# Designing a minibinder for a Pseudomonadota acetyltransferase

An arginine on a loop of this Pseudomonadota acetyltransferase meets the starting minibinder at several points, offering a positive charge amid hydrophobic neighbors. Nearby, the binder's tail runs alongside the target's strands. All structures here are modeled, so every effect on binding is a prediction, not a measurement.

Target sequence: MKTFATLARSCLERDAGRTVAAFTVDASYVSTDAHEGLPLVAFDLLPTRFPPAGHDVLIPLGFRQMNGLRIAKCAQAKAMGYTLASYVSSRAIVWPETAIGENVLIYEQANLQPFVTLGPDVTVRAGVNIGHHSVVGDHCFIASGAVTGGKVTIGARCCIGLGAVIRDGVRIADRCFIGAGAVVVSDTEPDGVYVGNPAKRMVGKISRDVTM

Starting binder: MKKVDDDDDEEDEEFVAKIFREINEIFKKYDEDGDPGADEKLQEKLEELLDKYPERIEELEENNPEMSQILESLLAQYEEFLNDTHISLVIPR

The predicted pose of the binder on its target:
Amino acid sequence: MKTFATLARSCLERDAGRTVAAFTVDASYVSTDAHEGLPLVAFDLLPTRFPPAGHDVLIPLGFRQMNGLRIAKCAQAKAMGYTLASYVSSRAIVWPETAIGENVLIYEQANLQPFVTLGPDVTVRAGVNIGHHSVVGDHCFIASGAVTGGKVTIGARCCIGLGAVIRDGVRIADRCFIGAGAVVVSDTEPDGVYVGNPAKRMVGKISRDVTM
Amino acid sequence: MKKVDDDDDEEDEEFVAKIFREINEIFKKYDEDGDPGADEKLQEKLEELLDKYPERIEELEENNPEMSQILESLLAQYEEFLNDTHISLVIPR
Repeated sequence: MKTFATLARSCLERDAGRTVAAFTVDASYVSTDAHEGLPLVAFDLLPTRFPPAGHDVLIPLGFRQMNGLRIAKCAQAKAMGYTLASYVSSRAIVWPETAIGENVLIYEQANLQPFVTLGPDVTVRAGVNIGHHSVVGDHCFIASGAVTGGKVTIGARCCIGLGAVIRDGVRIADRCFIGAGAVVVSDTEPDGVYVGNPAKRMVGKISRDVTM
Repeated sequence: MKKVDDDDDEEDEEFVAKIFREINEIFKKYDEDGDPGADEKLQEKLEELLDKYPERIEELEENNPEMSQILESLLAQYEEFLNDTHISLVIPR
């Protein structure tokens, strides 16, 4: 099975020509000292074996707990002195005005049109199209094949589902979960879960409830 | 009006909630075991779960499209959750 970590390693090694020295995970998840032919090191022991002075960390976690596991891990790595790396696929389109911050991952065939801005710790999965002059807030996860129109605002800590469509000019509020295949035609409210075409807010649900 | 009364909605909500709980139990078990090679077994368990209820899922699609869409959104997350193993990468500078 190909995990986000396996895919990120493959992209770094095969596309970017970067070496991956080890995998790391919280001590409670360590069952062996190796994973896929590389060391598997408990996170709290990482500075001893792979000092921050000589190493960066890339955190390709997904959207569990509304991206909260990834957010927490990024903060922990930085508190330990690590710089967070980024990855932009050679097969993506990204224009020079779009700054690439810490732990930004942009996968193959993503198309970020001109004048897009991204916050740090944004994951743009394969085949995503982000329309011109759009803004993506910090800590977002945008799943494969999602498409936005121009001048879209995506708030912080959002999850945009596989193949979702966001109409031009729409504002997605902070901490929204947009379901797979949803077509969002109106602005959203914070913490909302939006599904369907046209997308409607699920009554009685908040985004943390659907992102175990 | 296609909306059914409260009792039918509760049965559909409970079915979707049941599927969600079973998926969570499968993920918890394999997370607790901490086995990096368990991913194929996890996928088999999830496929087995989905194969238990083919007629009920079809009935949901026909009679309660809002709830069916929630179930589909949960299932579409399935591959993404399966890929999210808590593992990060260390890169030499």

Each mutant is built from, and compared with, the current lead, initially the starting binder. Swaps always refer to binder residues.

## 1. D31E+I91K+R93W

Q: What happens with D31E+I91K+R93W?

A: Predicted binding is greatly reduced, and the mutant cannot be placed reliably on the target. Originally, Asp31 in helix 1 forms a salt bridge with target Arg64. In the tail, Ile91 rests against target Leu12, and Arg93 pairs with target Asp56 while hydrogen-bonding to nearby backbone. Disrupting the tail is a plausible cause, but no swap is tested alone.

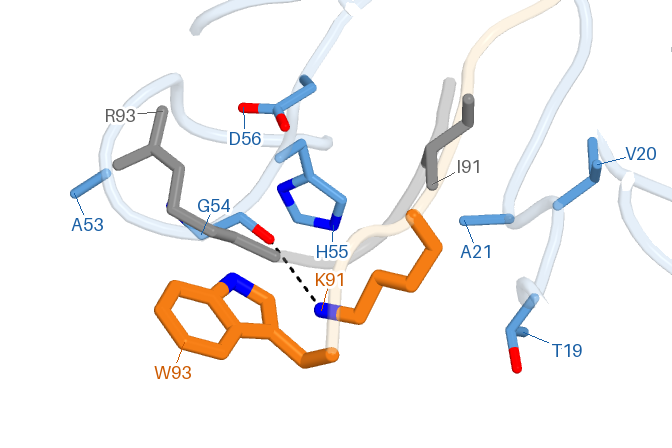
R93W and I91K near target Thr19, Ala21, His55 and Asp56, with old side chains gray, new ones orange and target residues blue. The close-ups each come from a single predicted structure, whose polar contacts are dashed; the text goes by what most predictions agree on, which may be fewer bonds.

## 2. E80R

Q: How does the charge reversal E80R fare?

A: It is predicted to be tolerated, and the current lead stays. In helix 4, Glu80 touches target Phe4 and Phe63. Arg80 contacts Phe63 and Leu162 but approaches target Arg125, whose like charge may cancel any benefit.

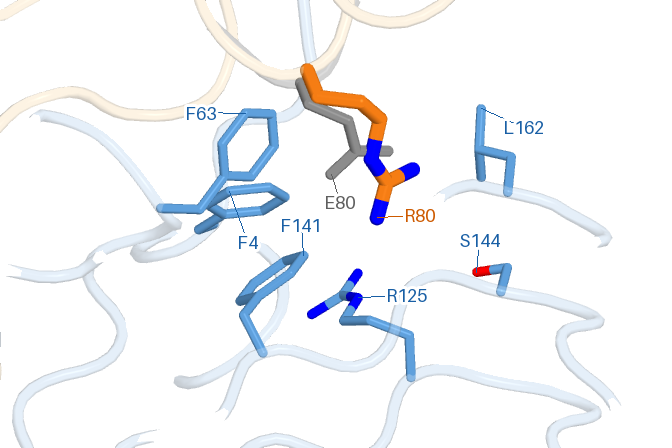
E80R with target Phe4, Phe63, Arg125 and Leu162.

## 3. S73A+E80A

Q: What does S73A+E80A do to helix 4?

A: Predicted binding is unchanged, so neither swap is kept. Ala73 settles against target Ala180, which serine only grazes, while Ala80 gives up most of glutamate's contact with the target phenylalanines. Either both changes matter little or they offset each other.

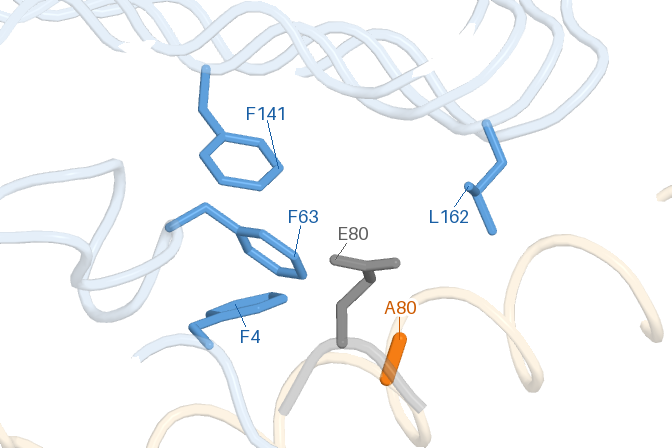
E80A with target Phe4, Phe63, Phe141 and Leu162.

## 4. I87H

Q: What follows from I87H, in the loop before the tail strand?

A: The swap is computed to be neutral and is not adopted. Histidine retains isoleucine's contacts with target Phe23, Val25 and His35, losing Ala5. This spot apparently accepts a more polar side chain that covers similar ground.

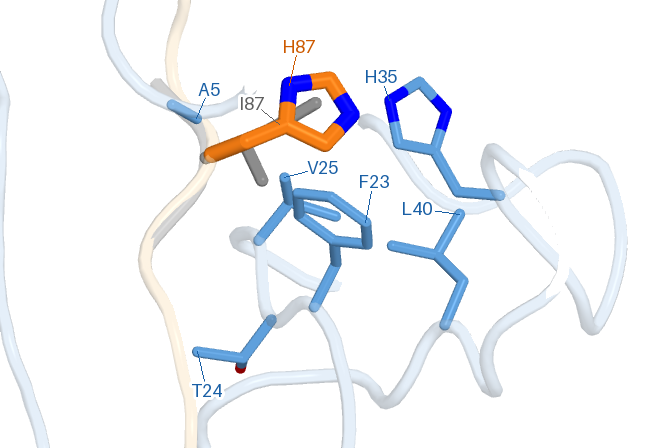
I87H with target Ala5, Phe23, Val25 and His35.

## 5. G34N

Q: What is the effect of the loop swap G34N?

A: It is predicted to be advantageous and becomes the current lead. Gly34 hardly reaches target Tyr29, whereas asparagine lies against both Ser28 and Tyr29. Giving this position a side chain probably extends the interface, although contacts also shift elsewhere.

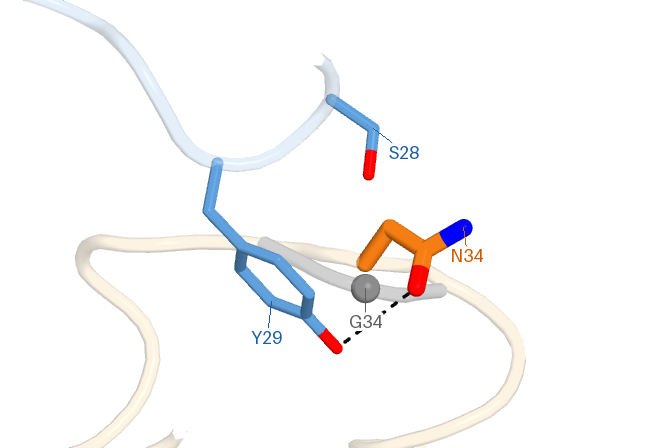
G34N with target Ser28 and Tyr29, the old binder overlaid on the new pose.

## 6. R21D+N83D

Q: How does R21D+N83D compare?

A: Predicted binding is improved, and both swaps are carried forward. In helix 1, Arg21 only brushes target Asp209, while Asp21 forms a salt bridge with target Lys205. At the end of helix 4, Asp83 preserves asparagine's contact and backbone hydrogen bond with target Phe4. The new charge pair may help, but its share cannot be separated.

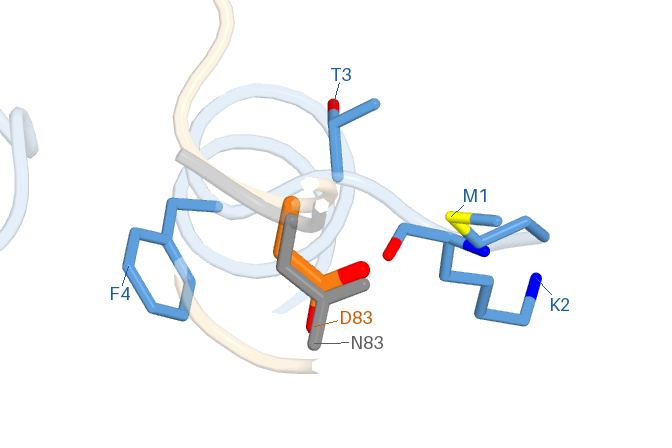
N83D with target Met1, Lys2, Thr3 and Phe4.

## 7. K28Y+I91V

Q: What comes of K28Y+I91V?

A: The pair is predicted to be damaging and is dropped. Tyr28 in helix 1 keeps lysine's contacts with target Thr211. Val91 maintains the backbone pairing with target Asp56 but no longer reaches Leu12. Losing that hydrophobic contact is a likely cost, though the tyrosine may contribute.

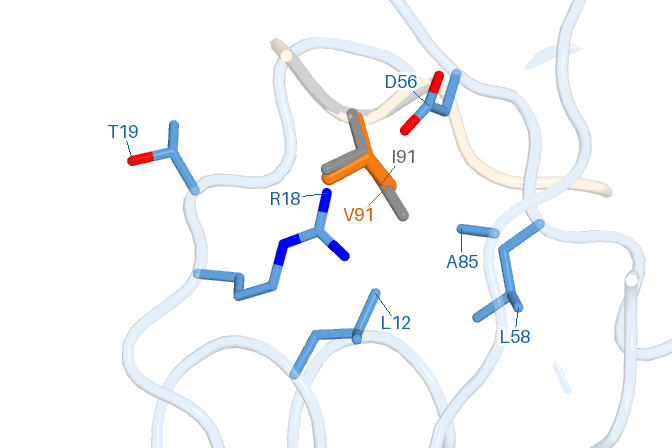
I91V with target Leu12, Thr19, Asp56 and Leu58.

## 8. D35K

Q: What does reversing a loop charge with D35K do?

A: It is computed to be favorable, giving a new current lead. Neither aspartate nor lysine contacts the target consistently, so direct contacts do not explain the gain. The effect may be indirect: binder Asn24 and Gln77 gain hydrogen bonds to the backbone of target Met212 and Ala180, respectively, while other contacts disappear.

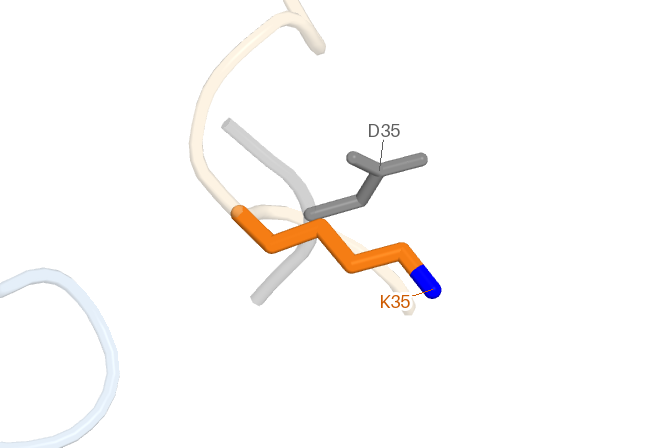
D35K, with no target residue near enough to draw.

## 9. N24I+K28G

Q: How does helix 1 respond to N24I+K28G?

A: Predicted binding is reduced, and the current lead stands. Asn24 hydrogen-bonds to the backbone of target Thr211 and Met212, which isoleucine's nonpolar side chain cannot do; only the Val210 contact survives. Position 28 makes little contact before or after, but glycine may loosen the helix. Either swap could be responsible.

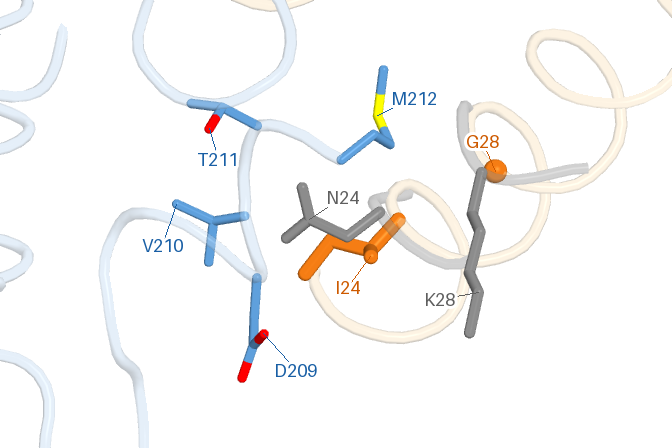
N24I and K28G with target Asp209, Val210, Thr211 and Met212.

## 10. S73V

Q: What is the result of S73V?

A: It is predicted to be severely damaging and is discarded. Ser73 now sits against target Ala180 and hydrogen-bonds to its backbone. Valine keeps the contact without the bond, and binder Phe20 and Ile23 lose contact with target Met212. Since alanine was tolerated here in mutant 3, valine's branched bulk seems a likelier problem than the missing hydroxyl.

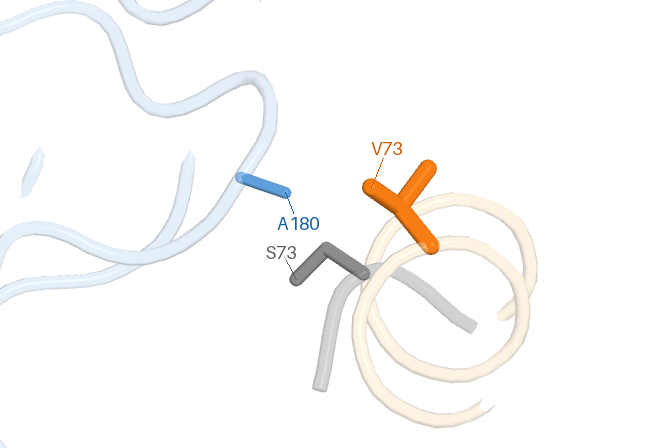
S73V with target Ala180.

## 11. D83G

Q: Where does D83G leave the design?

A: The swap is computed to be unfavorable and is not kept. In the current lead, Asp83 only skims target Phe4 and Arg64, whereas Gly83 makes a backbone hydrogen bond with Phe4. The contacts therefore do not account for the loss. Glycine may make the end of helix 4 too flexible.

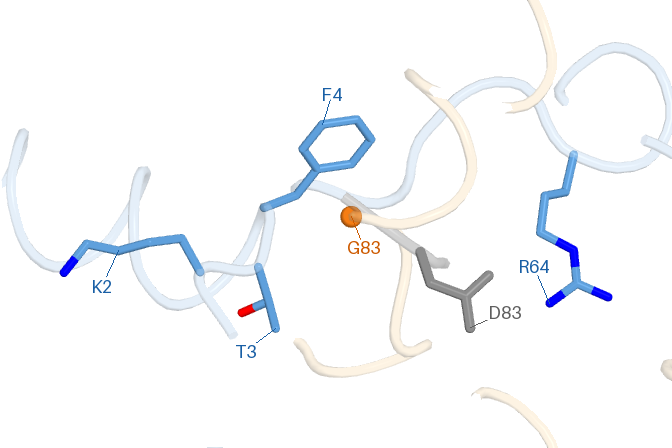
D83G with target Lys2, Thr3, Phe4 and Arg64.

## 12. F27I+F81M

Q: What happens when F27I+F81M replaces two aromatic rings?

A: Predicted binding is improved, and this mutant becomes the current lead. In helix 1, Ile27 retains phenylalanine's contacts with target Thr211 and Met212 but releases Arg64. In helix 4, Phe81 has come to make only glancing contact with target Lys2, whereas Met81 nestles against Phe63, Arg64 and Met212. Flexible methionine may fit better beside the smaller isoleucine, though neither swap is isolated.

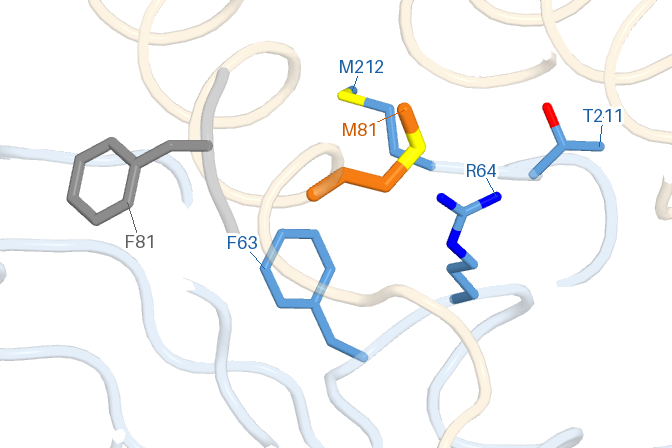
F81M with target Phe63, Arg64, Thr211 and Met212, the old binder overlaid on the new pose.

## 13. L89W

Q: How does the tail strand take L89W?

A: The swap is predicted to be damaging, so leucine stays. Leu89 fits among target Ala8, Arg9, Val20, Phe23 and Leu58. Tryptophan keeps the backbone pairing with Leu58 but trades Arg9 and Val20 for Leu7, Leu12 and Pro60. Binder Asp83 and Asp84 also lose interactions with target Phe4, suggesting that the large ring displaces neighboring parts of the interface.

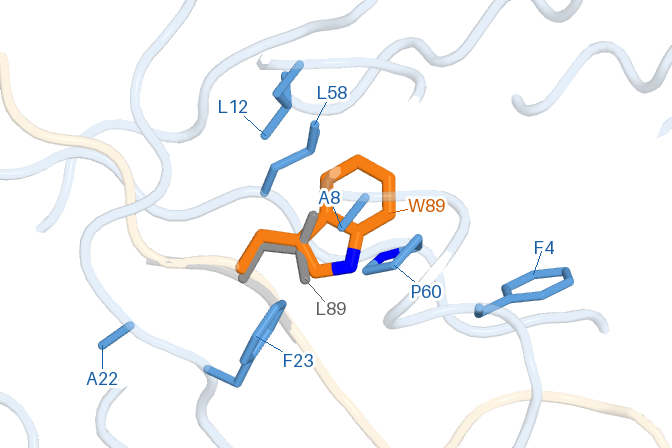
L89W with target Phe4, Ala8, Leu12, Phe23, Leu58 and Pro60.

## 14. D21F+I27V

Q: What does D21F+I27V change in helix 1?

A: Predicted binding is unchanged, and the current lead is retained. Val27 preserves isoleucine's contacts with target Thr211 and Met212. Phe21 forfeits the salt bridge to target Lys205, which suggests that this charge pair is dispensable, unless valine compensates.

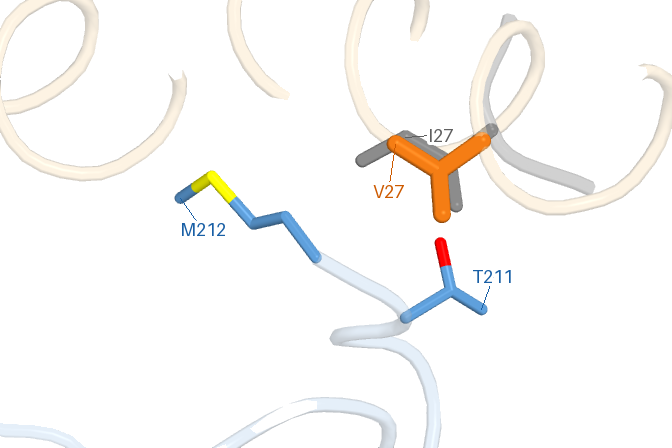
I27V with target Thr211 and Met212.

## 15. Q43K+S73G+H86R

Q: How does Q43K+S73G+H86R turn out?

A: The combination is computed to be favorable and is carried forward. Position 43 in helix 2 has no consistent target contact either way. Gly73 loses serine's hydrogen bond and most of its contact with target Ala180. In the loop, Arg86 keeps histidine's hydrogen bond to target Tyr29 and its contacts with Tyr29 and Arg64, despite bringing like charges together. These contacts do not explain the gain, and no single swap can be credited.

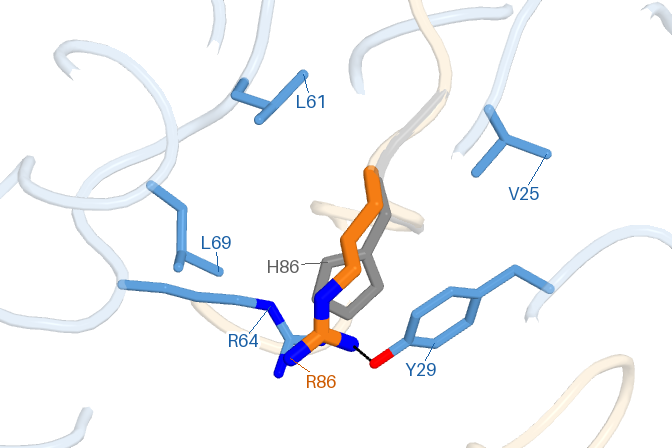
H86R with target Val25, Tyr29, Leu61 and Arg64.

## The resulting design

Mutant 15 is the best overall, with a confidently modeled interface and far better predicted binding than the start. It carries R21D+F27I+G34N+D35K+Q43K+S73G+F81M+N83D+H86R.

Final binder: MKKVDDDDDEEDEEFVAKIFDEINEIIKKYDEDNKPGADEKLKEKLEELLDKYPERIEELEENNPEMSQILEGLLAQYEEMLDDTRISLVIPR

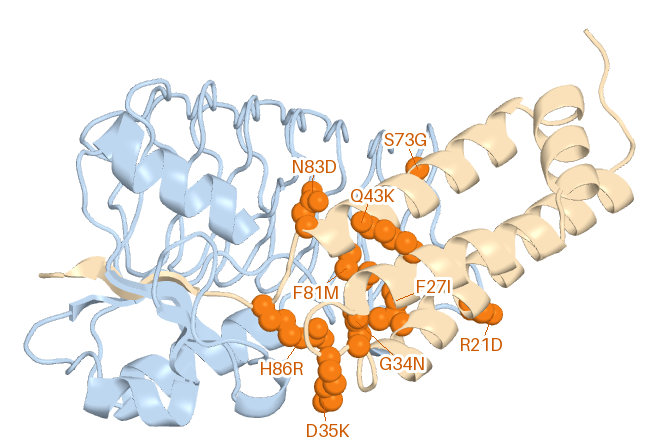
The final complex, with the target pale blue, the binder pale orange and side chains that differ from the start as orange spheres.

## What this target wants

The predictions favor an intact tail, with binder residues 88 to 91 pairing through their backbone with the target's strands. Leu89, Val90 and Ile91 supply aliphatic side chains, and Arg93 meets target Asp56.

Along the target's C-terminal stretch, the favored designs have hydrophobic Phe20 and Ile27, plus Asn24 for hydrogen bonds to target backbone. Around target Arg64, they place acidic Asp31, Asp39 and Asp84 with flexible, nonpolar Met81. Position 73 appears to need a small side chain or none, while Gln77 hydrogen-bonds to nearby target backbone. Asn34 and Lys35 each improve predicted binding, and positions 80 and 87 allow some variety.

The models argue against valine at 73, glycine at 83 and tryptophan at 89. Less certainly, because these swaps came in combinations, they discourage shortening or charging Ile91, replacing Arg93, or making position 24 nonpolar.